# Reshaping a nanobody against YscW

The target is YscW, a type III secretion system chaperone from Vibrionaceae.

Target sequence: MKSRTLIGLLSLLFLNACTHTNSSNGGFASSSQAVLYGWVAFDEYIAPVSTSVDIDVCQVTTERCITVAKQTYQGVQLPVQYSFVIAPIQAGKGEMKIRAVLRSQGEIRASKEEGYIFTQGRVHKDLKLEAYNNN

The binder is a nanobody (VHH) of 118 residues, with this starting sequence: EVQLVESGGGLVQPGGSLTLSCAASGFTVSSYFMAWYRQAPGKKRELVAGIFTDGLPFYMDSVKGRFTISRDNAKNSVYLQMNSLRAEDTAVYYCAAREPPNGPFPYWGQGTLVTVSS

The predicted pose of the binder on its target:
């Protein structure tokens, strides 16, 4: 008798329907979002033709920081201006980092990361990159 | 058509002060990201300070607390007030401009020399 297999299939379908219904009703991210904005700067001039700047926001967990938003700028001179809109569902427990990496000619030249706690409204954070150490 | 003209450079003793000016023509300074760079002899050009279109200033650590960037929209000019000058501040100072939000700086001034020496 395979009646437990039918119960298992019904459970999977029920979970999918609940997830779809609750997630798609909206409103969870609208008025509670944070706008995180600022500068990414580095004191050394680097020619823009070979430059990329990766900026990401990540949710801190016990084992790692999980990227929830990312912007990439290629062919730019620092400083660069950034702006992220972060929804509460992306913040997990609310402990976040913003990270930036400058690459030139394929190599990491500088980086910085800074923690913040998810809050509503505008949060201003400037990242002054530090030269990359190959420790 | 776009021009940036720096002025105010000169010889000054350590601990002294200078004000650099960057007069712009061909665009409105409040619509552009404006920056000061400097280049000492034998060194790479480096960023010093900048000011965004909303007036938010920004400084590199080597000058923070000593230099102040400001903007006068009526005179279409940007200024760099340099206080507590040191020998390592000796450089040619350049004004640069770009349209927001990001990208290379297509517009540069000719530079003005600042020499900090006793």
């Amino acid at each position: 008798m395979k009646s437990r297999t039918l119960i298992g299939l019904l459970s999977l379908l029920f979970l999918n329907a609940c997830t779809h219904t609750n997630s798609s009703n909206g409103g969870f991210a609208s008025s509670s979002q944070a706008v995180l904005y600022g500068w990414v700067a580095f004191d050394e001039y680097i020619a823009p033709v070979s430059t990329s700047v990766d900026i990401d926001v990540c949710q801190v967990t016990t084992e790692r920081c999980i990227t929830v938003a990312k912007q990439t700028y290629q062919g730019v001179q620092l400083p660069v201006q950034y702006s992220f809109v972060i929804a509460p569902i992306q913040a997990g427990k609310g402990e976040m980092k913003i990270r930036a990496v400058l690459r030139s000619q394929g190599e990491i030249r500088a980086s910085k990361e800074e923690g913040y706690i998810f809050t509503q409204g505008r949060v201003h954070k400037d990242l002054k990159l530090e030269a990359y150490n190959n420790n | 058509e776009v021009q940036l003209v720096e002025s105010g450079g000169g010889l000054v003793q350590p601990g002294g002060s200078l004000t650099l000016s960057c007069a712009a023509s061909g665009f409105t300074v409040s619509s552009y990201f404006m920056a000061w760079y400097r280049q000492a002899p034998g060194k790479k050009r480096e960023l010093v300070a900048g000011i965004f279109t909303d007036g938010l200033p920004f400084y590199m650590d080597s000058v923070k607390g000593r230099f102040t960037i400001s903007r006068d929209n009526a005179k279409n000019s940007v200024y760099l007030q340099m206080n507590s000058l040191r020998a390592e501040d000796t450089a040619v100072y350049y004004c640069a401009a770009r349209e927001p939000p990001n990208g290379p700086f297509p517009y540069w001034g000719q530079g003005t020399l600042v020499t900090v020496s006793s």

The site on YscW combines strands, which carry Y37, W39, Y73, V80, Q81 and H124, with loops that include A41 to Y45, P48, G75 to P79, D126 and K128. Numbering runs sequentially along each chain and follows no antibody scheme.

Each candidate is built on the best design so far, the baseline, and compared with it. All structures and changes in binding are computed, and none has been checked by experiment.

## F52E + N102S

The first candidate alters binder F52 in CDR2 and N102 in CDR3. The starting design has no reliable pose, so neither has assignable contacts. If both swaps were made, binding would be expected to suffer. The candidate cannot be placed reliably either, and the starting design remains the baseline.

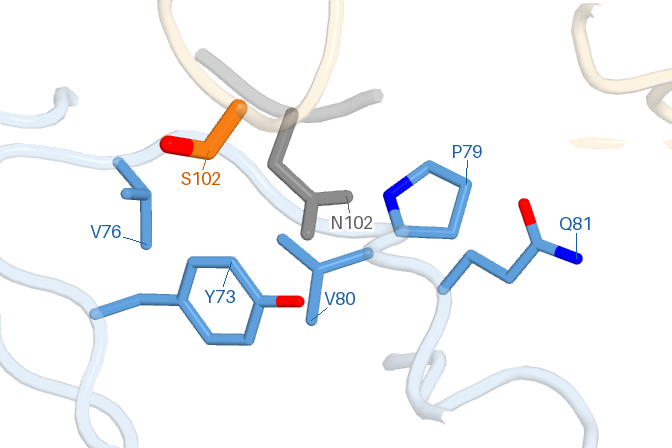
The N102S swap near target Y73, V76, P79, V80 and Q81, with the old side chain gray, the new one orange and target residues blue. Each close-up shows one of several predicted models, with close polar atoms joined by dashes; the text counts only contacts that most of the models share.

## N102S

Here binder N102, its partners unknown, trades its amide for a small hydroxyl. Under this variant, interaction with the target is predicted to be disfavoured. No trustworthy pose explains why, but serine evidently carries a cost even without F52E.

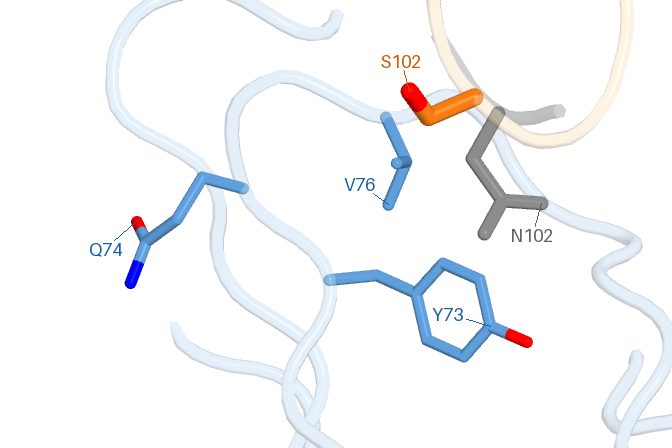
N102S beside target Y73, Q74 and V76, with the old binder superposed on the new pose.

## G50I

Binder G50 in CDR2, also without defined contacts, gains a branched hydrophobic side chain. The mutant shows diminished binding in the prediction. Isoleucine might crowd its neighbours, although the pose is too uncertain to tell, and glycine stays.

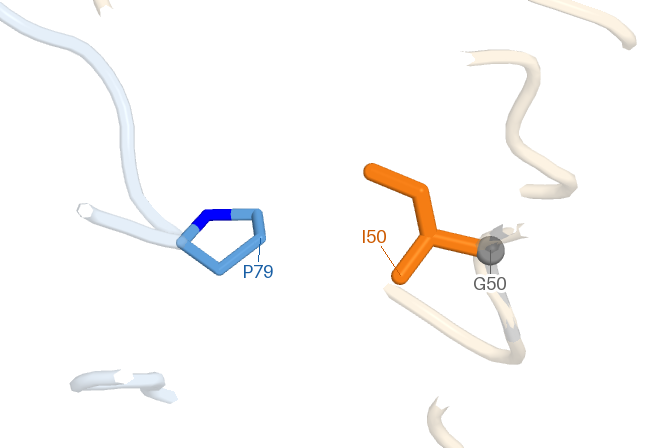
G50I beside target P79, with the old binder superposed on the new pose.

## N102E

This swap gives binder position 102, still unplaced on the target, a longer, negatively charged side chain. Computed against the baseline, the outcome is negative for binding. With the docking unresolved, I cannot separate charge from length as the cause.

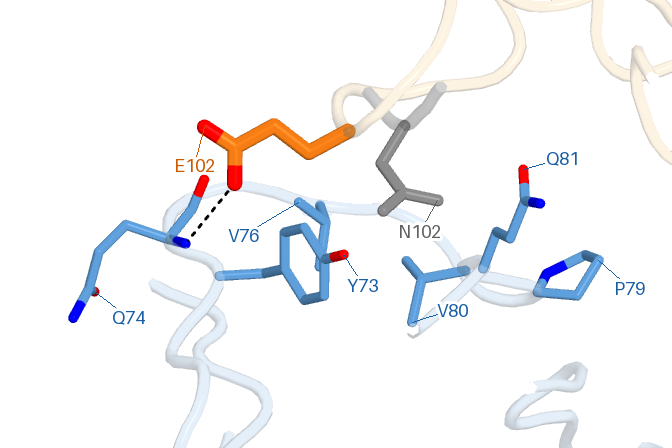
N102E near target Y73, Q74, V76, P79, V80 and Q81.

## G50A

Binder G50, with no established partner, gains just a methyl group. Swapping in alanine is expected to leave the nanobody about as good a binder as before. The pose remains uncertain, though the contrast with isoleucine suggests limited room here. The baseline keeps glycine.

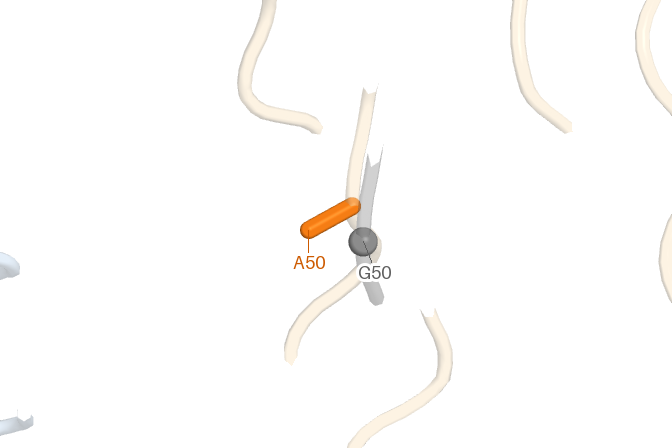
G50A, with no target residue close enough to be drawn.

## F58M + R98Y

Binder F58 in CDR2 becomes a flexible methionine, while R98 in CDR3 trades its charge for an aromatic ring. Neither has contacts I can trust at this point. Predicted affinity declines from the baseline. No dependable interface emerges to show which swap is responsible, and both are dropped.

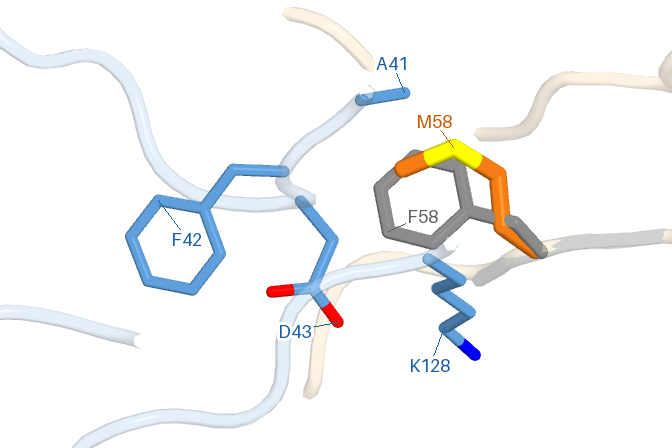
F58M near target A41, F42, D43 and K128, with the old binder superposed on the new pose.

## F58N + Y59N

Adjacent aromatics in the binder's CDR2, both without assigned partners, become small polar amides. If these swaps were made, predicted binding would be essentially untouched, so the baseline stands. Since neither design docks convincingly, this says little about what the rings would do in a formed interface.

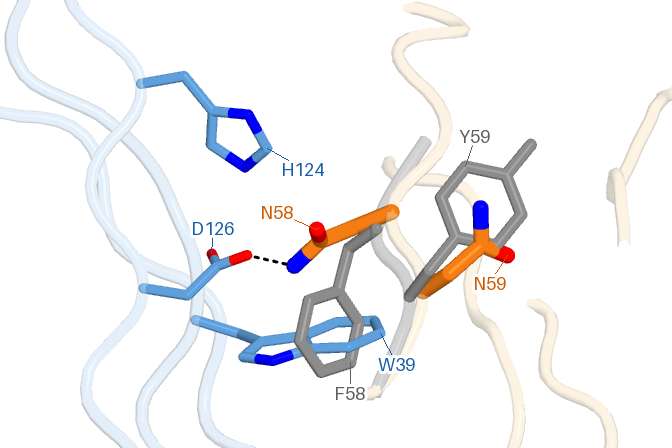
F58N + Y59N near target W39, H124 and D126, with the old binder superposed on the new pose.

## G103F

Binder G103, a CDR3 glycine with no defined contacts, takes on a phenyl ring. Under this variant, interaction with the target is predicted to be favoured, and G103F enters the baseline.

F103 makes no consistent contact with YscW, so its contacts do not explain the gain. Replacing glycine restricts the backbone, which may help CDR3 present its other residues. The baseline now has a pose from which contacts can be read.

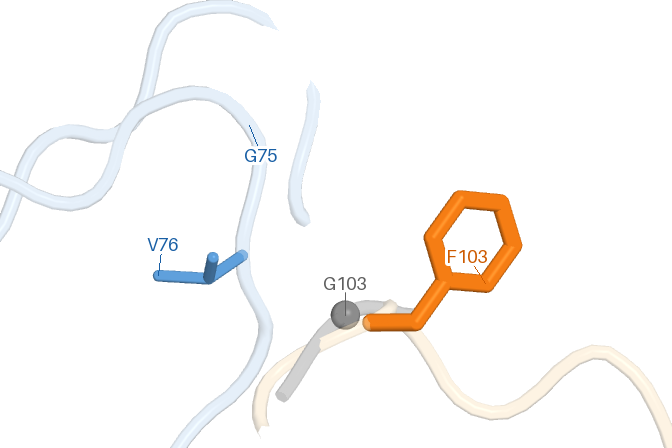
G103F beside target G75 and V76.

## F33H

Binder F33 in CDR1 rests against target W39 and P79, and this candidate gives it a smaller, more polar ring. The mutant's modelled binding is diminished. Its pose becomes uncertain, perhaps because this baseline depends on hydrophobic packing there, and F33 is retained.

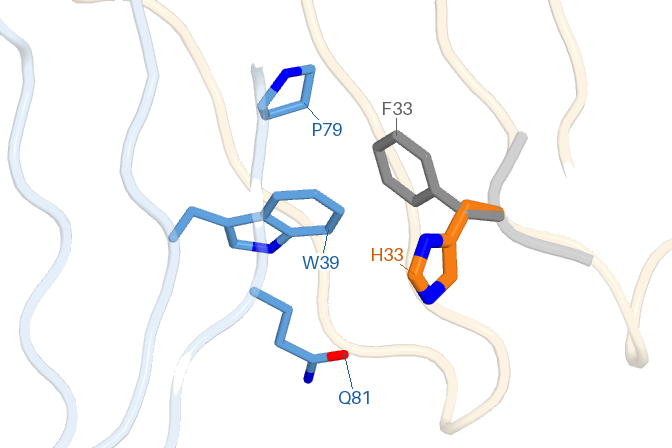
F33H near target W39, P79 and Q81.

## N102P

Proline replaces binder N102, which lies against target V80 and Q81 and hydrogen-bonds to the Q81 backbone. Computed against the baseline, the swap is negative for binding. The candidate has no reliable pose and is set aside. Proline lacks the amide and constrains the backbone, and either could upset the loop in this setting.

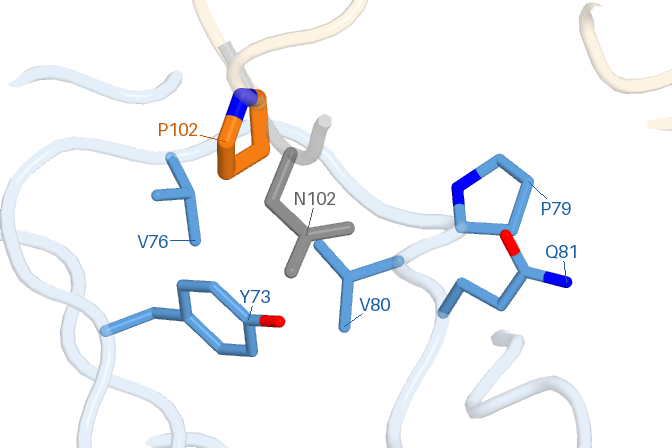
N102P near target Y73, V76, P79, V80 and Q81.

## D54F + F105K

Binder D54 in CDR2 has no persistent target contact, whereas F105 in CDR3 sits against target Q77 and hydrogen-bonds to it through its own backbone. Swapping in phenylalanine and lysine, respectively, is predicted to leave a far weaker binder. The pose is no longer credible. I suspect the exchange of a contacting ring for a charge, but neither swap is tested alone.

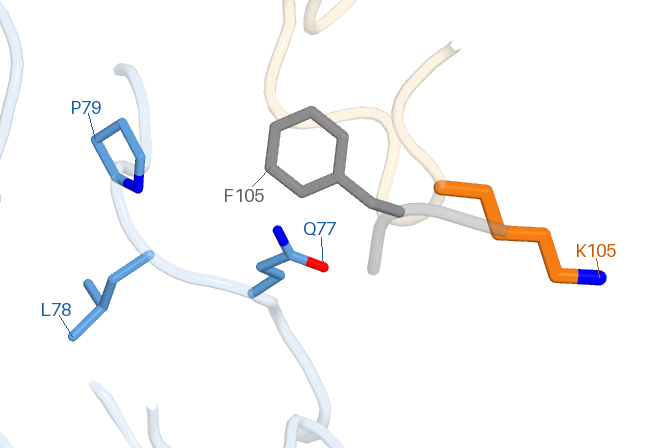
F105K near target Q77, L78 and P79.

## F33R

Binder F33, the ring against target W39 and P79, becomes a long, positively charged arginine. Predicted affinity falls far below the baseline. No new contacts can be assigned. Arginine can stack on tryptophan, but partly burying its charge in this nonpolar spot probably costs more than stacking could return.

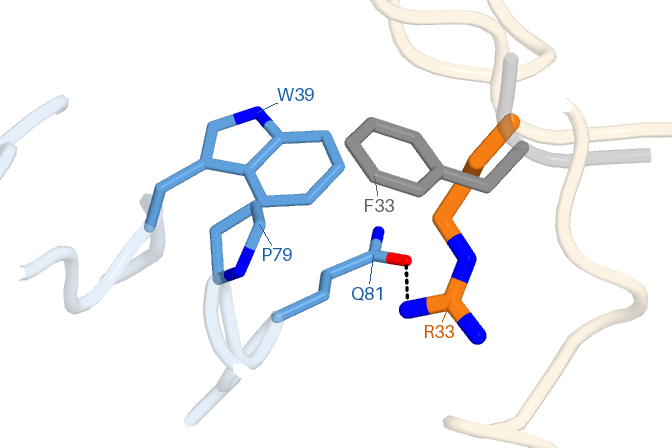
F33R near target W39, P79 and Q81.

## F58S + P104A

Binder F58 leans on target W39, and P104 in CDR3 meets target P48. If they were cut back to serine and alanine, binding would be expected to suffer severely. The docking becomes unreliable. Both swaps remove nonpolar surface, and alanine may also loosen CDR3, so the blame cannot be divided. Neither is kept.

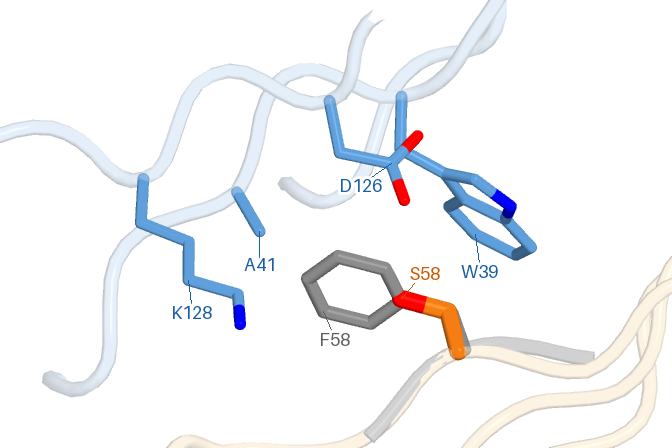
F58S near target W39, A41, D126 and K128, with the variant superposed on the earlier design's pose.

## N102D

Aspartate keeps the shape of binder N102, which touches target V80 and Q81 and bonds to the Q81 backbone. Under this variant, the modelled interaction is strongly disfavoured. The pose is unresolved, but the chemistry suggests a reason: aspartate's side chain cannot donate a hydrogen bond, and its charge would sit poorly beside a backbone carbonyl.

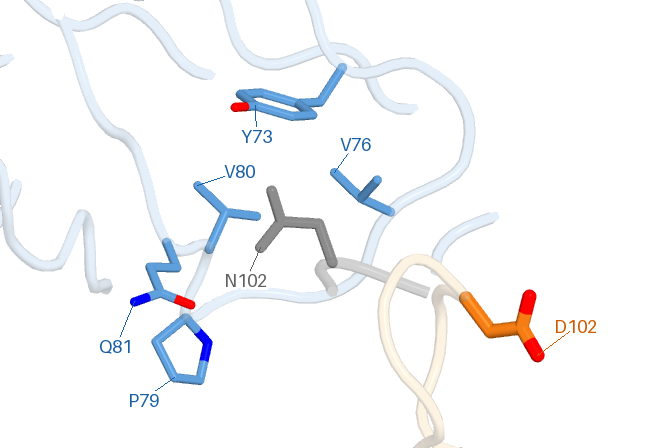
N102D near target Y73, V76, P79, V80 and Q81, with the variant superposed on the earlier design's pose.

## F52G + N102P

Binder F52, packed against target W39 and Q81, loses its side chain, while N102, against target V80 and Q81, becomes proline. The double mutant shows enhanced binding in the prediction, and both swaps join the baseline.

G52 only grazes W39 and Q81. P102 settles against target Y73, V76 and V80, with a main-chain hydrogen bond to the backbone of target Q77. Elsewhere, binder D54 gains a hydrogen bond to target Q81, and binder L56 comes to rest on target W39.

N102P alone is unfavourable on the same baseline, so F52G makes the difference when proline is present. Removing the ring may let CDR2 reseat and CDR3 shift with it. Whether F52G would help alone is unknown.

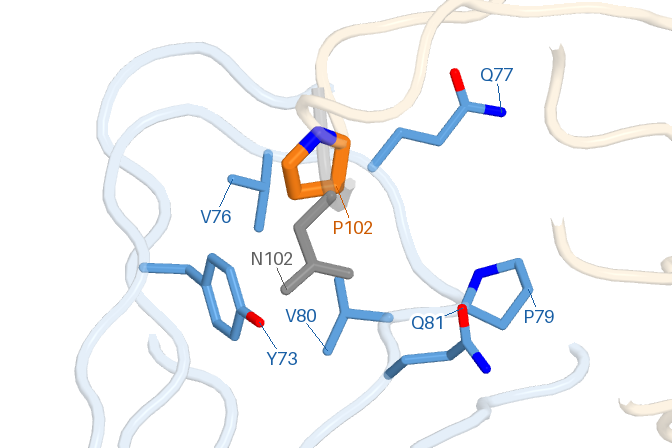
N102P near target Y73, V76, Q77, P79, V80 and Q81.

## F33H on the G52, P102 baseline

Binder F33 still contacts target W39 and P79 when histidine is tried again. Computed against this baseline, the outcome is positive for binding, and H33 is carried forward.

Histidine keeps the W39 packing but not the P79 contact, which hardly explains a gain. A smaller ring may fit the rearranged interface better. The same swap has now gone both ways, so its value depends on the surrounding design.

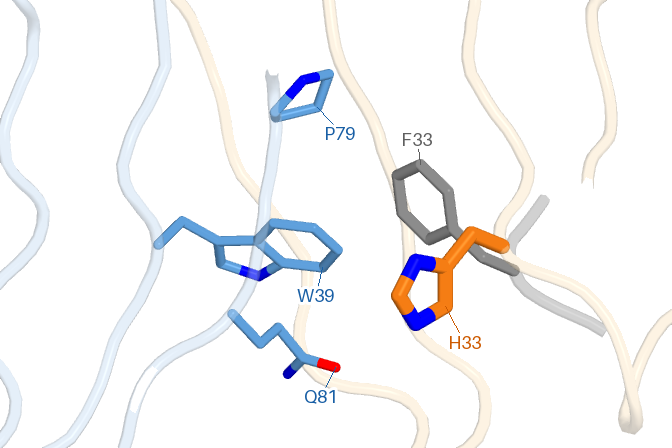
F33H beside target W39, P79 and Q81.

## F58V + P102F

In the current baseline, binder F58 spans target W39, A41, D126 and K128, while P102 only brushes target Y73 and V76. Swapping in valine at 58 and phenylalanine at 102 is predicted to leave a stronger binder, which becomes the baseline.

V58 keeps just the W39 contact, and binder M60 in the framework picks up target A41. F102 lies against target Y73, V76 and V80, with a backbone-to-backbone hydrogen bond to Q77. The ring plausibly fills that hydrophobic patch better than proline, while valine may let the framework approach. Neither swap can be credited separately.

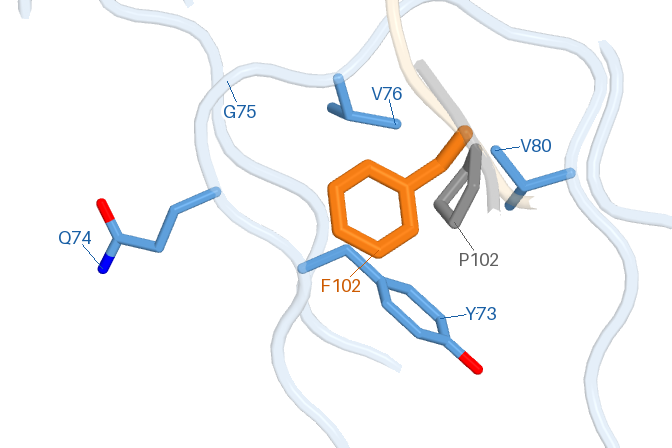
P102F near target Y73, Q74, G75, V76 and V80.

## L56I

Binder L56 in CDR2 touches target Y37, W39 and H124, and its backbone hydrogen-bonds to W39. With isoleucine there, predicted affinity shows no real departure from the baseline. I56 keeps the hydrogen bond and the packing on target Y37, suggesting that the other side-chain contacts matter less. Leucine stays.

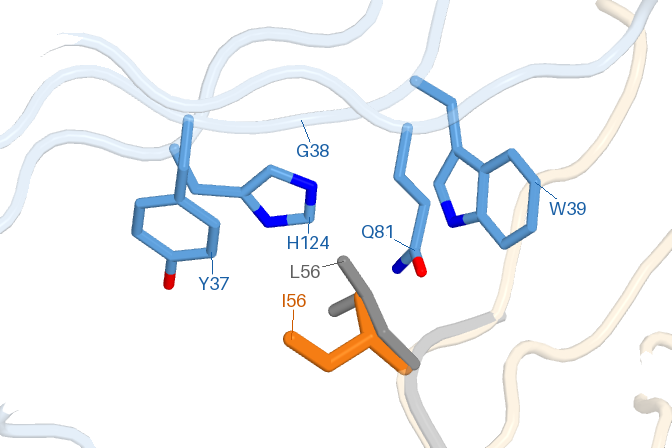
L56I near target Y37, G38, W39, Q81 and H124.

## The final design: F33H + F52G + F58V + N102F + G103F

The best design overall is the F58V + P102F candidate, which inherits G103F, F52G and F33H. It is predicted to bind far better than the start, and its interface is modelled with confidence.

Final sequence: EVQLVESGGGLVQPGGSLTLSCAASGFTVSSYHMAWYRQAPGKKRELVAGIGTDGLPVYMDSVKGRFTISRDNAKNSVYLQMNSLRAEDTAVYYCAAREPPFFPFPYWGQGTLVTVSS

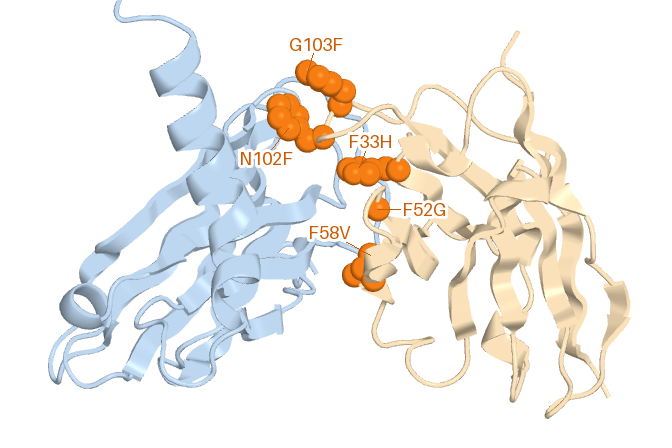
The whole final complex, with the target pale blue, the binder pale orange and side chains that differ from the start as orange spheres.

## What YscW wants from a binder

The predictions favour surrounding target W39 with moderately sized side chains: histidine at binder position 33, leucine or isoleucine at 56 and valine at 58. Glycine at 52 appears to make room for this arrangement, in which binder D54 hydrogen-bonds to target Q81.

In CDR3, they favour a hydrophobic ring at 102 against target Y73, V76 and V80, and phenylalanine over glycine at 103, possibly for loop shape. Binder F102 and F105 make backbone hydrogen bonds to target Q77, and binder R98 bonds to the backbone of target Q77 and P79. Nonpolar P104 and F105 cover target P48 and P79, respectively.

The framework also contributes in the model, although no swap tests it. Binder Y37 and W108 lie against target Y45, and binder R45 and L47 pair their backbones with target Y45 and D43. Binder K44 and D61 form salt bridges with target E44 and K128, respectively.

On the baselines tried, the predictions disfavour arginine at 33, isoleucine at 50, serine or an acid at 102, and the pairs F58M + R98Y, D54F + F105K and F58S + P104A. Histidine at 33 and proline at 102 depend on context: both appear in improved candidates only when position 52 is glycine.